Designing a minibinder against the bacterial protein RaiA

The target is RaiA, the ribosome-associated translation inhibitor, from a bacterium: MRITARNFELTETLREYISKRLGHLNRYSDHIIDSEIILIEERGQYKGEMIVKVKGRTIKAETKDNDVLKVVDELKDIVIRELKKYEEKLKDHRR
The starting design is an 82-residue minibinder: SPAERRKRRLAELAEELKGAGDDDPEATKQRFVSELKALERQYKASGEEDEEFERELALTFQRLVNSARRAMKRQQARRRAQ

RaiA is known for binding the small subunit of the ribosome. Everything described here, structures and outcomes alike, came from computation and not from the bench.

The site on the target centered on a helix carrying Thr13, Leu14, Glu16, Tyr17, Lys20 and Arg21. Beside it lay the loop from Asn7 to Thr11, Leu69 on a second helix, and Glu41 and Tyr46 on strands. It therefore offered greasy patches, polar groups and charges of both signs. The binder's third helix covered most of it: Arg55 lay against Tyr17 and Leu69, Ala58 and Phe61 against Thr13, Gln62 against Phe8 and Leu14, and Val65 against Glu9 and Thr11. Nearby, Glu49, Glu51 and Glu54 formed salt bridges with target lysine and arginine.

The first step was glutamate 49 to lysine, in a binder loop. It scored level with the starting design, which stayed the best design so far. Glu49 had paired with the target's Lys20; Lys49 made no lasting contact. Two positive charges should not attract, so the flat result suggests that this salt bridge added little to predicted binding.

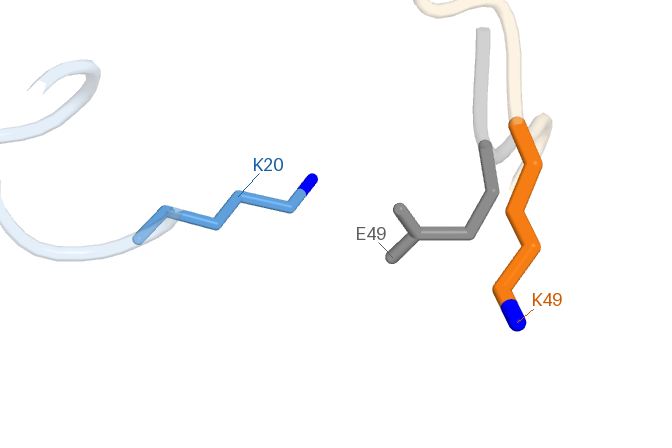
Glutamate 49 to lysine, with the old side chain in gray, the new one in orange and the target's Lys20 in blue. Here and below, any dashes link polar atoms that lie close in one sampled model; the text goes by what most predictions agree on, which may be fewer bonds.

The next step paired two substitutions on helix 3, glutamine 62 to lysine and valine 65 to lysine. The pair ranked far worse and was dropped. Gln62 had touched Phe8 and Leu14 and hydrogen-bonded to Thr11 and the backbone of Glu9, while Val65 had rested on Glu9 and Thr11. With both lysines in place, the model found no pose it could trust. Positive charge probably sits poorly beside Phe8 and Leu14, though the pair can't be split.

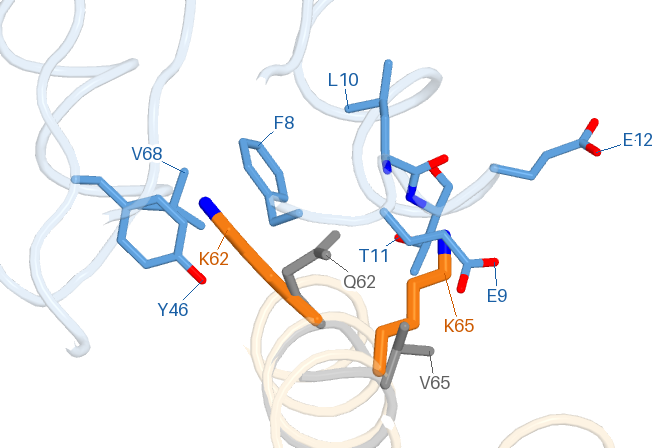
Glutamine 62 to lysine and valine 65 to lysine, laid onto the earlier design's pose, near the target's Phe8, Glu9 and Thr11.

Three substitutions on helix 3 followed: arginine 55 to methionine, alanine 58 to phenylalanine and arginine 69 to tyrosine. Together they were expected to hurt affinity badly, and none was kept. Arg55 had covered Tyr17 and Leu69 and paired with Asp67 and Asp73; Ala58 had sat on Thr13; Arg69 had only grazed the Asn7 to Glu9 loop. The prediction lost its reliable pose. Phenylalanine may be too bulky for alanine's place, but the trio hides which change did the damage.

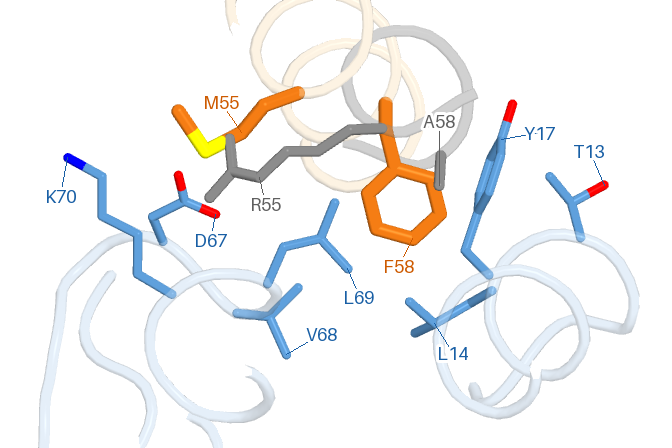
Arginine 55 to methionine and alanine 58 to phenylalanine, near the target's Thr13, Tyr17 and Leu69.

Another helix 3 trio came next: leucine 57 to serine, arginine 69 to methionine and arginine 70 to asparagine. By the model it was less likely to bind, so the best design so far was unchanged. Leu57 and Arg69 had made only glancing contacts, with Thr13 and with the loop from Asn7 to Glu9, and Arg70 had made none that lasted. With so little to lose at the interface, the contacts don't explain the drop.

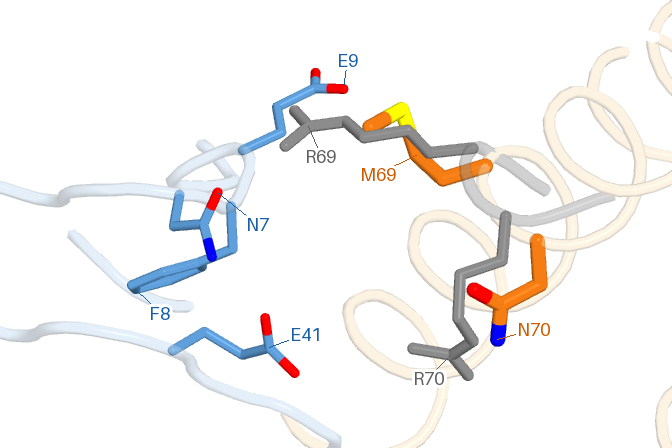
Arginine 69 to methionine and arginine 70 to asparagine, near the target's Asn7, Phe8, Glu9 and Glu41.

Then aspartate 22 became glutamate, in a loop. The model saw no real difference, and aspartate stayed. Neither side chain reached the target, and both carry the same negative charge, so a flat result is unsurprising.

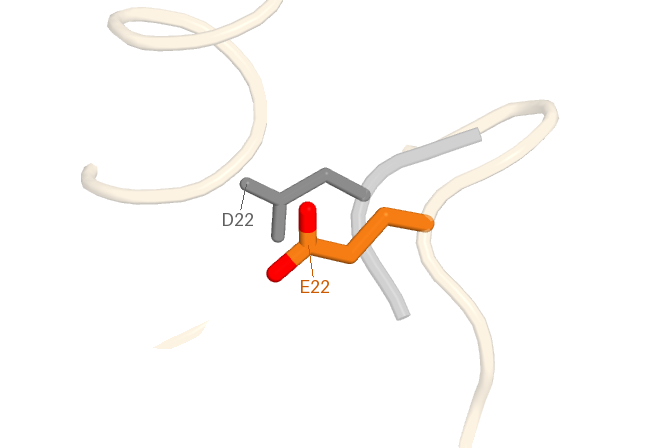
Aspartate 22 to glutamate, with no target residue close enough to be drawn.

The following step joined glycine 21 to serine in that loop with phenylalanine 61 to leucine and arginine 70 to lysine on helix 3. It scored far above the starting design, and all three substitutions were carried forward. Leu61 still rested on Thr13, as Phe61 had. Lys70 gained a salt bridge with the target's Glu41, a sensible match of opposite charges, and Gln62 now lay against Thr11 too. Residue 21 touched nothing before or after. The new salt bridge may have helped, but the three were never separated.

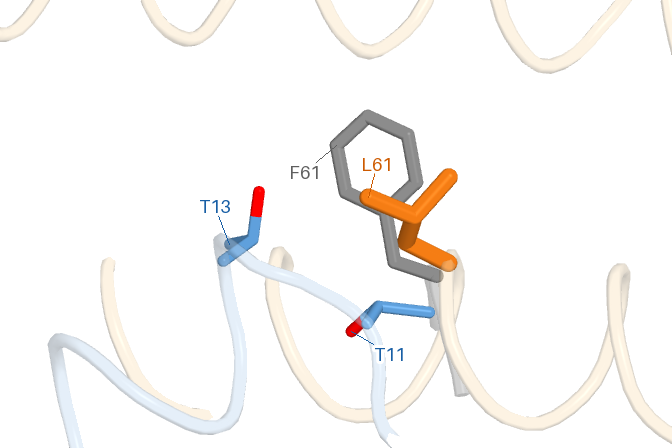
Phenylalanine 61 to leucine, near the target's Thr11 and Thr13.

On that new base, glutamate 40 on helix 2 became aspartate and alanine 58 became leucine. The pair ranked worse and was not kept. Glu40 had hydrogen-bonded to Thr13, despite sitting near the like-charged Glu16; the shorter Asp40 reached nothing. Leu58 did settle on Thr13, Leu14, Tyr17 and Leu69, where alanine had only grazed them. Yet the salt bridges from Lys44 to Glu16 and from Glu49 and Glu54 to Lys20 disappeared. Perhaps the larger leucine shifted the binder, though either change could be at fault.

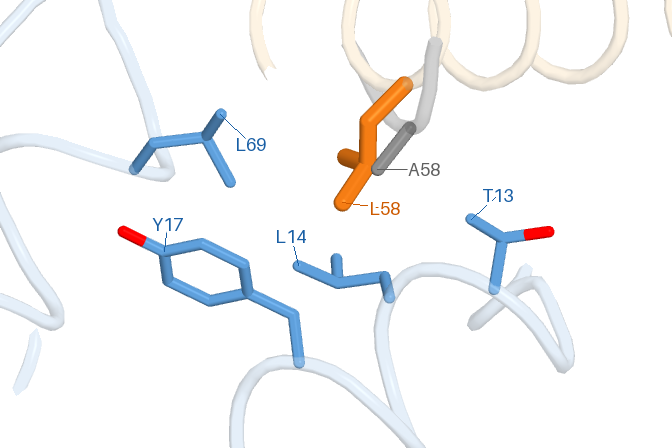
Alanine 58 to leucine, near the target's Thr13, Leu14, Tyr17 and Leu69.

A single substitution came next, glutamine 62 to proline. It was expected to reduce affinity severely, and glutamine stayed. Gln62 had been bonding to Thr11 and to the backbone of Glu9 and Thr11, as well as touching Phe8 and Leu14. With proline there was no dependable pose at all. Proline tends to break helices, which is the likely reason.

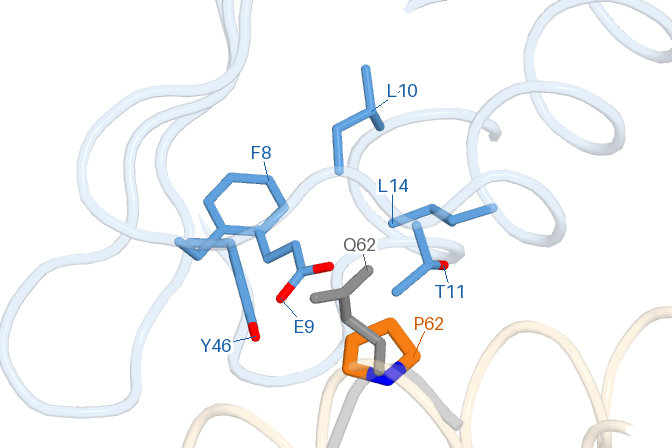
Glutamine 62 to proline, near the target's Phe8, Glu9, Thr11 and Leu14.

Glutamate 40 to leucine was then combined with leucine 59 to methionine, on helices 2 and 3. This pair scored far below the best design so far and was set aside. Leu40 lost the hydrogen bond to Thr13 and hardly met it otherwise. Met59 kept its place on Leu69 but let go of Asp67. Glu51 and Ala58 picked up contacts with Arg21 and Thr13, which evidently didn't compensate. The lost hydrogen bond may matter, but the pair leaves that open.

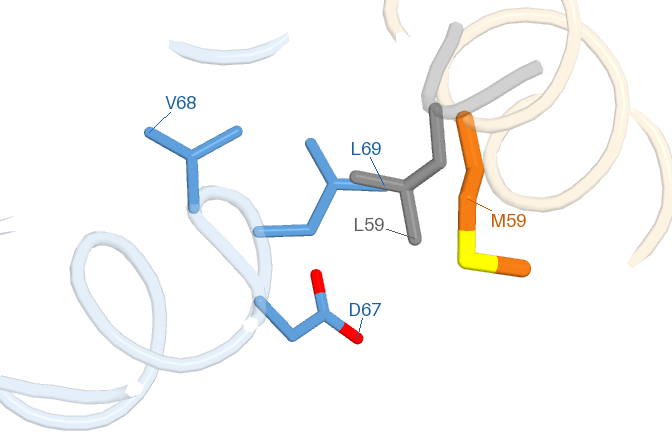
Leucine 59 to methionine, near the target's Asp67, Val68 and Leu69.

Leucine 36 to phenylalanine, on helix 2, was the next step. By the model it was more likely to bind, and Phe36 was carried forward. Neither residue touched the target, so the interface offers no explanation. The larger aromatic ring may steady the binder itself, but that is only a guess.

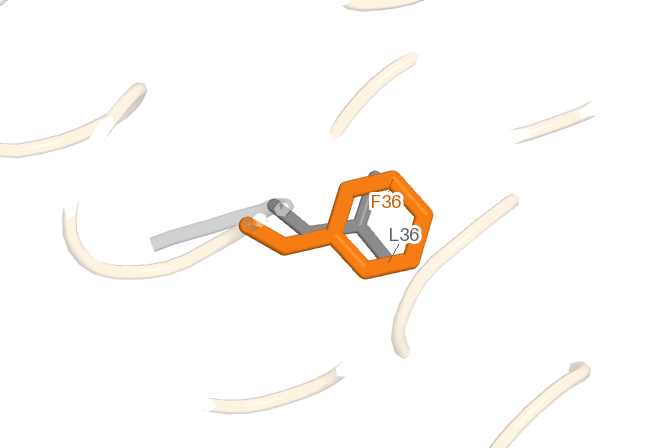
Leucine 36 to phenylalanine, with no target residue close enough to be drawn.

Two substitutions on helix 3 followed, glutamate 51 to aspartate and arginine 55 to methionine. Together they were expected to enhance affinity, and both were kept. Glu51 gave up its salt bridge with Arg21, and Asp51 instead hydrogen-bonded to Tyr17 and lay against it. Met55 held Arg55's place on Tyr17 and Leu69 without the salt bridges to Asp67 and Asp73. An uncharged, greasy side chain may suit that surface better, though the gain belongs to the pair.

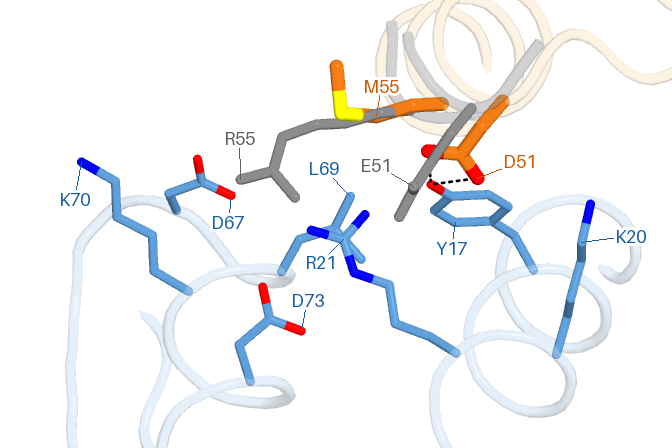
Glutamate 51 to aspartate and arginine 55 to methionine, near the target's Tyr17, Arg21, Asp67 and Leu69.

Glutamine 62 was then changed to serine, alone. It ranked about level with the best design so far, and glutamine stayed. The smaller Ser62 only brushed Thr11 and Leu14, and glutamine's hydrogen bonds were gone. Meanwhile Ala58 reached Tyr17, and Asn66 exchanged its bond to Tyr46 for one to the backbone of Glu9. Those shifts may have made up for the loss.

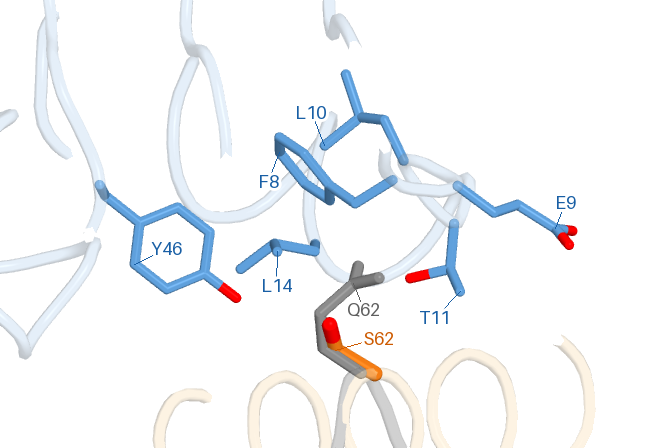
Glutamine 62 to serine, near the target's Phe8, Glu9, Thr11 and Leu14.

Next, leucine 59 became threonine. Predicted binding hardly moved, and leucine remained. Both side chains rested on the target's Leu69. Threonine still has a methyl group to offer there, which may be enough.

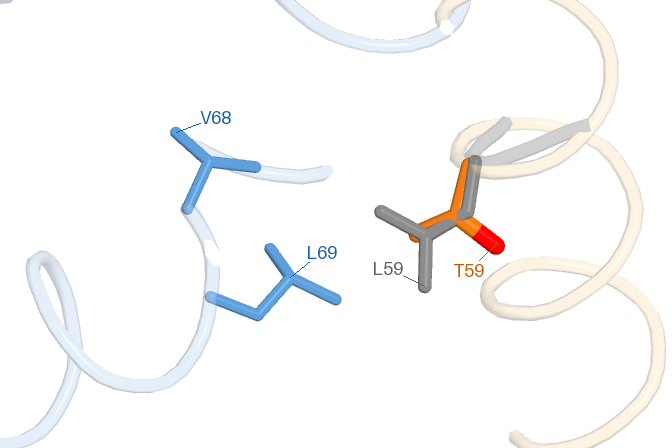
Leucine 59 to threonine, near the target's Val68 and Leu69.

The step after that was valine 65 to histidine. It was expected to hurt, and valine stayed. His65 kept the contacts with Glu9 and Thr11 and even added a hydrogen bond to Glu9, while Glu40 drew away from Thr13. A gained bond alongside a worse ranking is a useful caution. Perhaps the bulkier, more polar ring fits less well than compact valine.

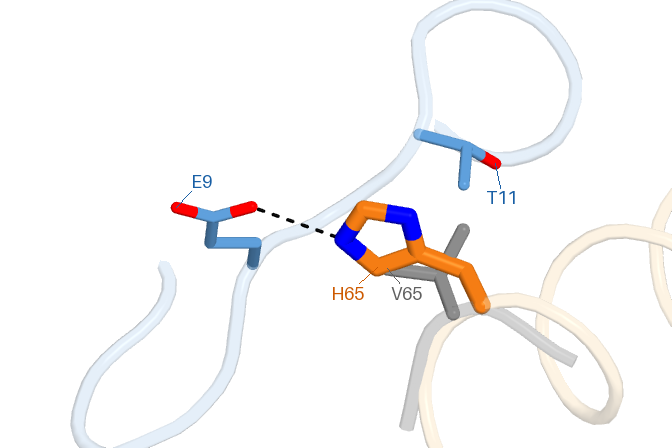
Valine 65 to histidine, near the target's Glu9 and Thr11.

Alanine 58 to serine came next, again alone. The model scored it far below the best design so far, and alanine was retained. Ala58 had rested on Thr13 and Leu14; with serine, no trustworthy pose remained. Serine is barely larger, so its polarity beside Leu14 is the likelier problem, though so large a drop isn't fully explained.

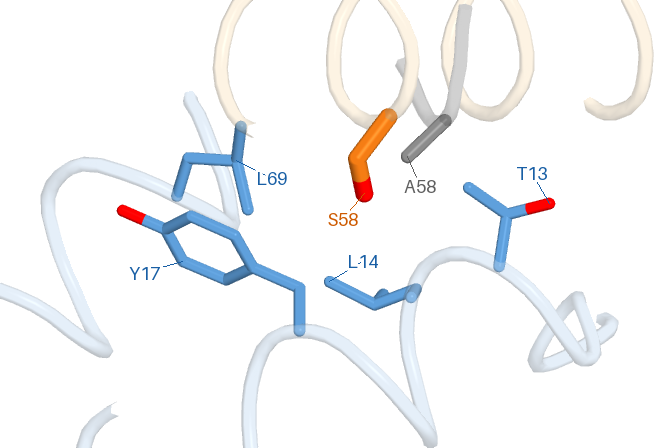
Alanine 58 to serine, near the target's Thr13, Leu14, Tyr17 and Leu69.

Lysine 29 on helix 2 then became arginine. It was neither more nor less likely to bind, by the model, and lysine stayed. Both made a salt bridge with the target's Glu9, as two positive side chains could be expected to do.

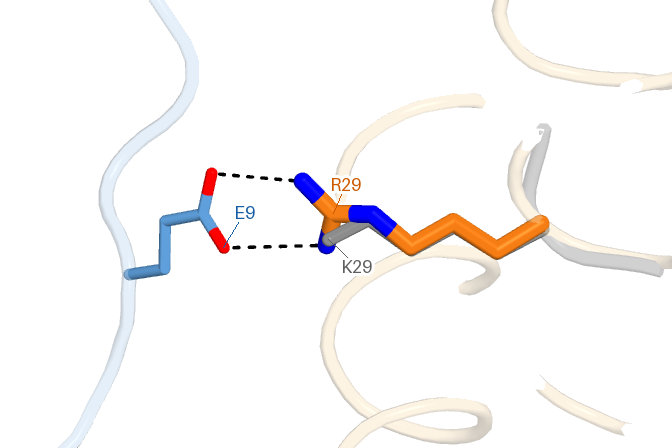
Lysine 29 to arginine, near the target's Glu9.

The last step combined glutamine 62 to lysine with asparagine 66 to glutamate. It ranked far worse and was dropped. Gln62's contacts with Phe8, Leu14, Glu9 and Thr11, and Asn66's hydrogen bond to Tyr46, gave way to a prediction without a credible pose. Putting charges in place of two neutral polar side chains probably hurt, but the two weren't tested apart.

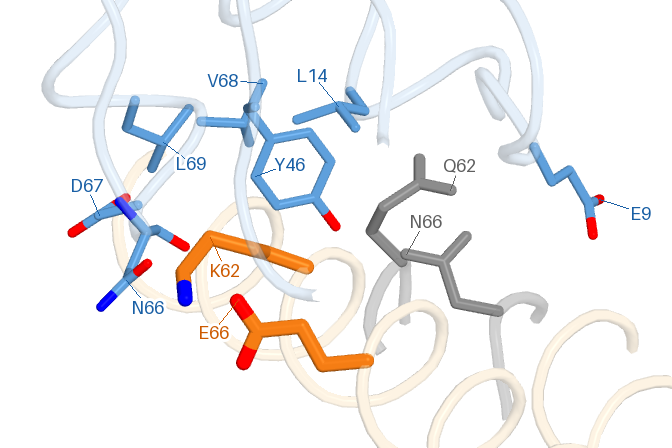
Glutamine 62 to lysine and asparagine 66 to glutamate, near the target's Glu9, Leu14 and Tyr46.

The best design overall was therefore the one carrying Ser21, Phe36, Asp51, Met55, Leu61 and Lys70, and it ranked far better than the starting design: SPAERRKRRLAELAEELKGASDDDPEATKQRFVSEFKALERQYKASGEEDDEFEMELALTLQRLVNSARKAMKRQQARRRAQ

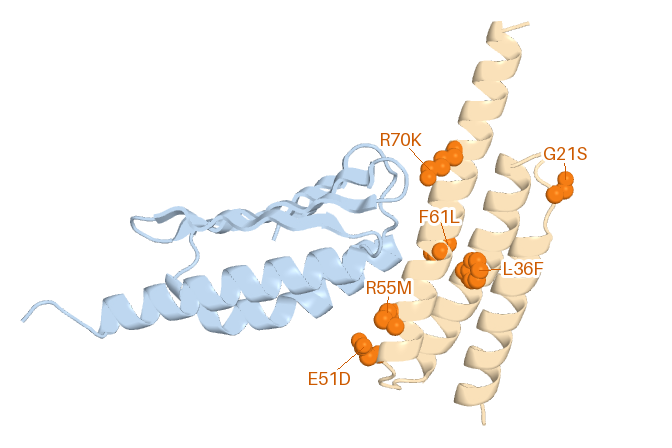
The whole final complex, with the target in pale blue, the binder in pale orange and the side chains that differ from the start as orange spheres.

What, then, does this target want from a binder? The predictions favor a helix laid across Thr13, Leu14, Tyr17 and Leu69, with small or greasy side chains facing them. Position 58 did best as alanine: serine alone ranked far worse, and leucine and phenylalanine each appeared in losing combinations. Position 65 favored valine over histidine. Position 59 accepted leucine or threonine. Methionine 55 did well alongside Asp51, having failed earlier in different company.

Position 62 called for a neutral side chain that keeps the helix intact. Glutamine and serine ranked alike, proline failed alone, and lysine failed in both of its pairings. At position 40, glutamate outlasted aspartate and leucine, though each was tested only with a partner.

Around the rim, the predictions favor charges that answer the target's own: lysine or arginine at 29 facing Glu9, and probably lysine at 70 facing Glu41. Not every salt bridge counted, since reversing the charge at 49 changed little. Phenylalanine 36 ranked better without touching the target, so residues away from the interface deserve attention too. The things to avoid are proline within the binding helix, polar replacements for Ala58 and, more tentatively, charges placed against Phe8 and Leu14.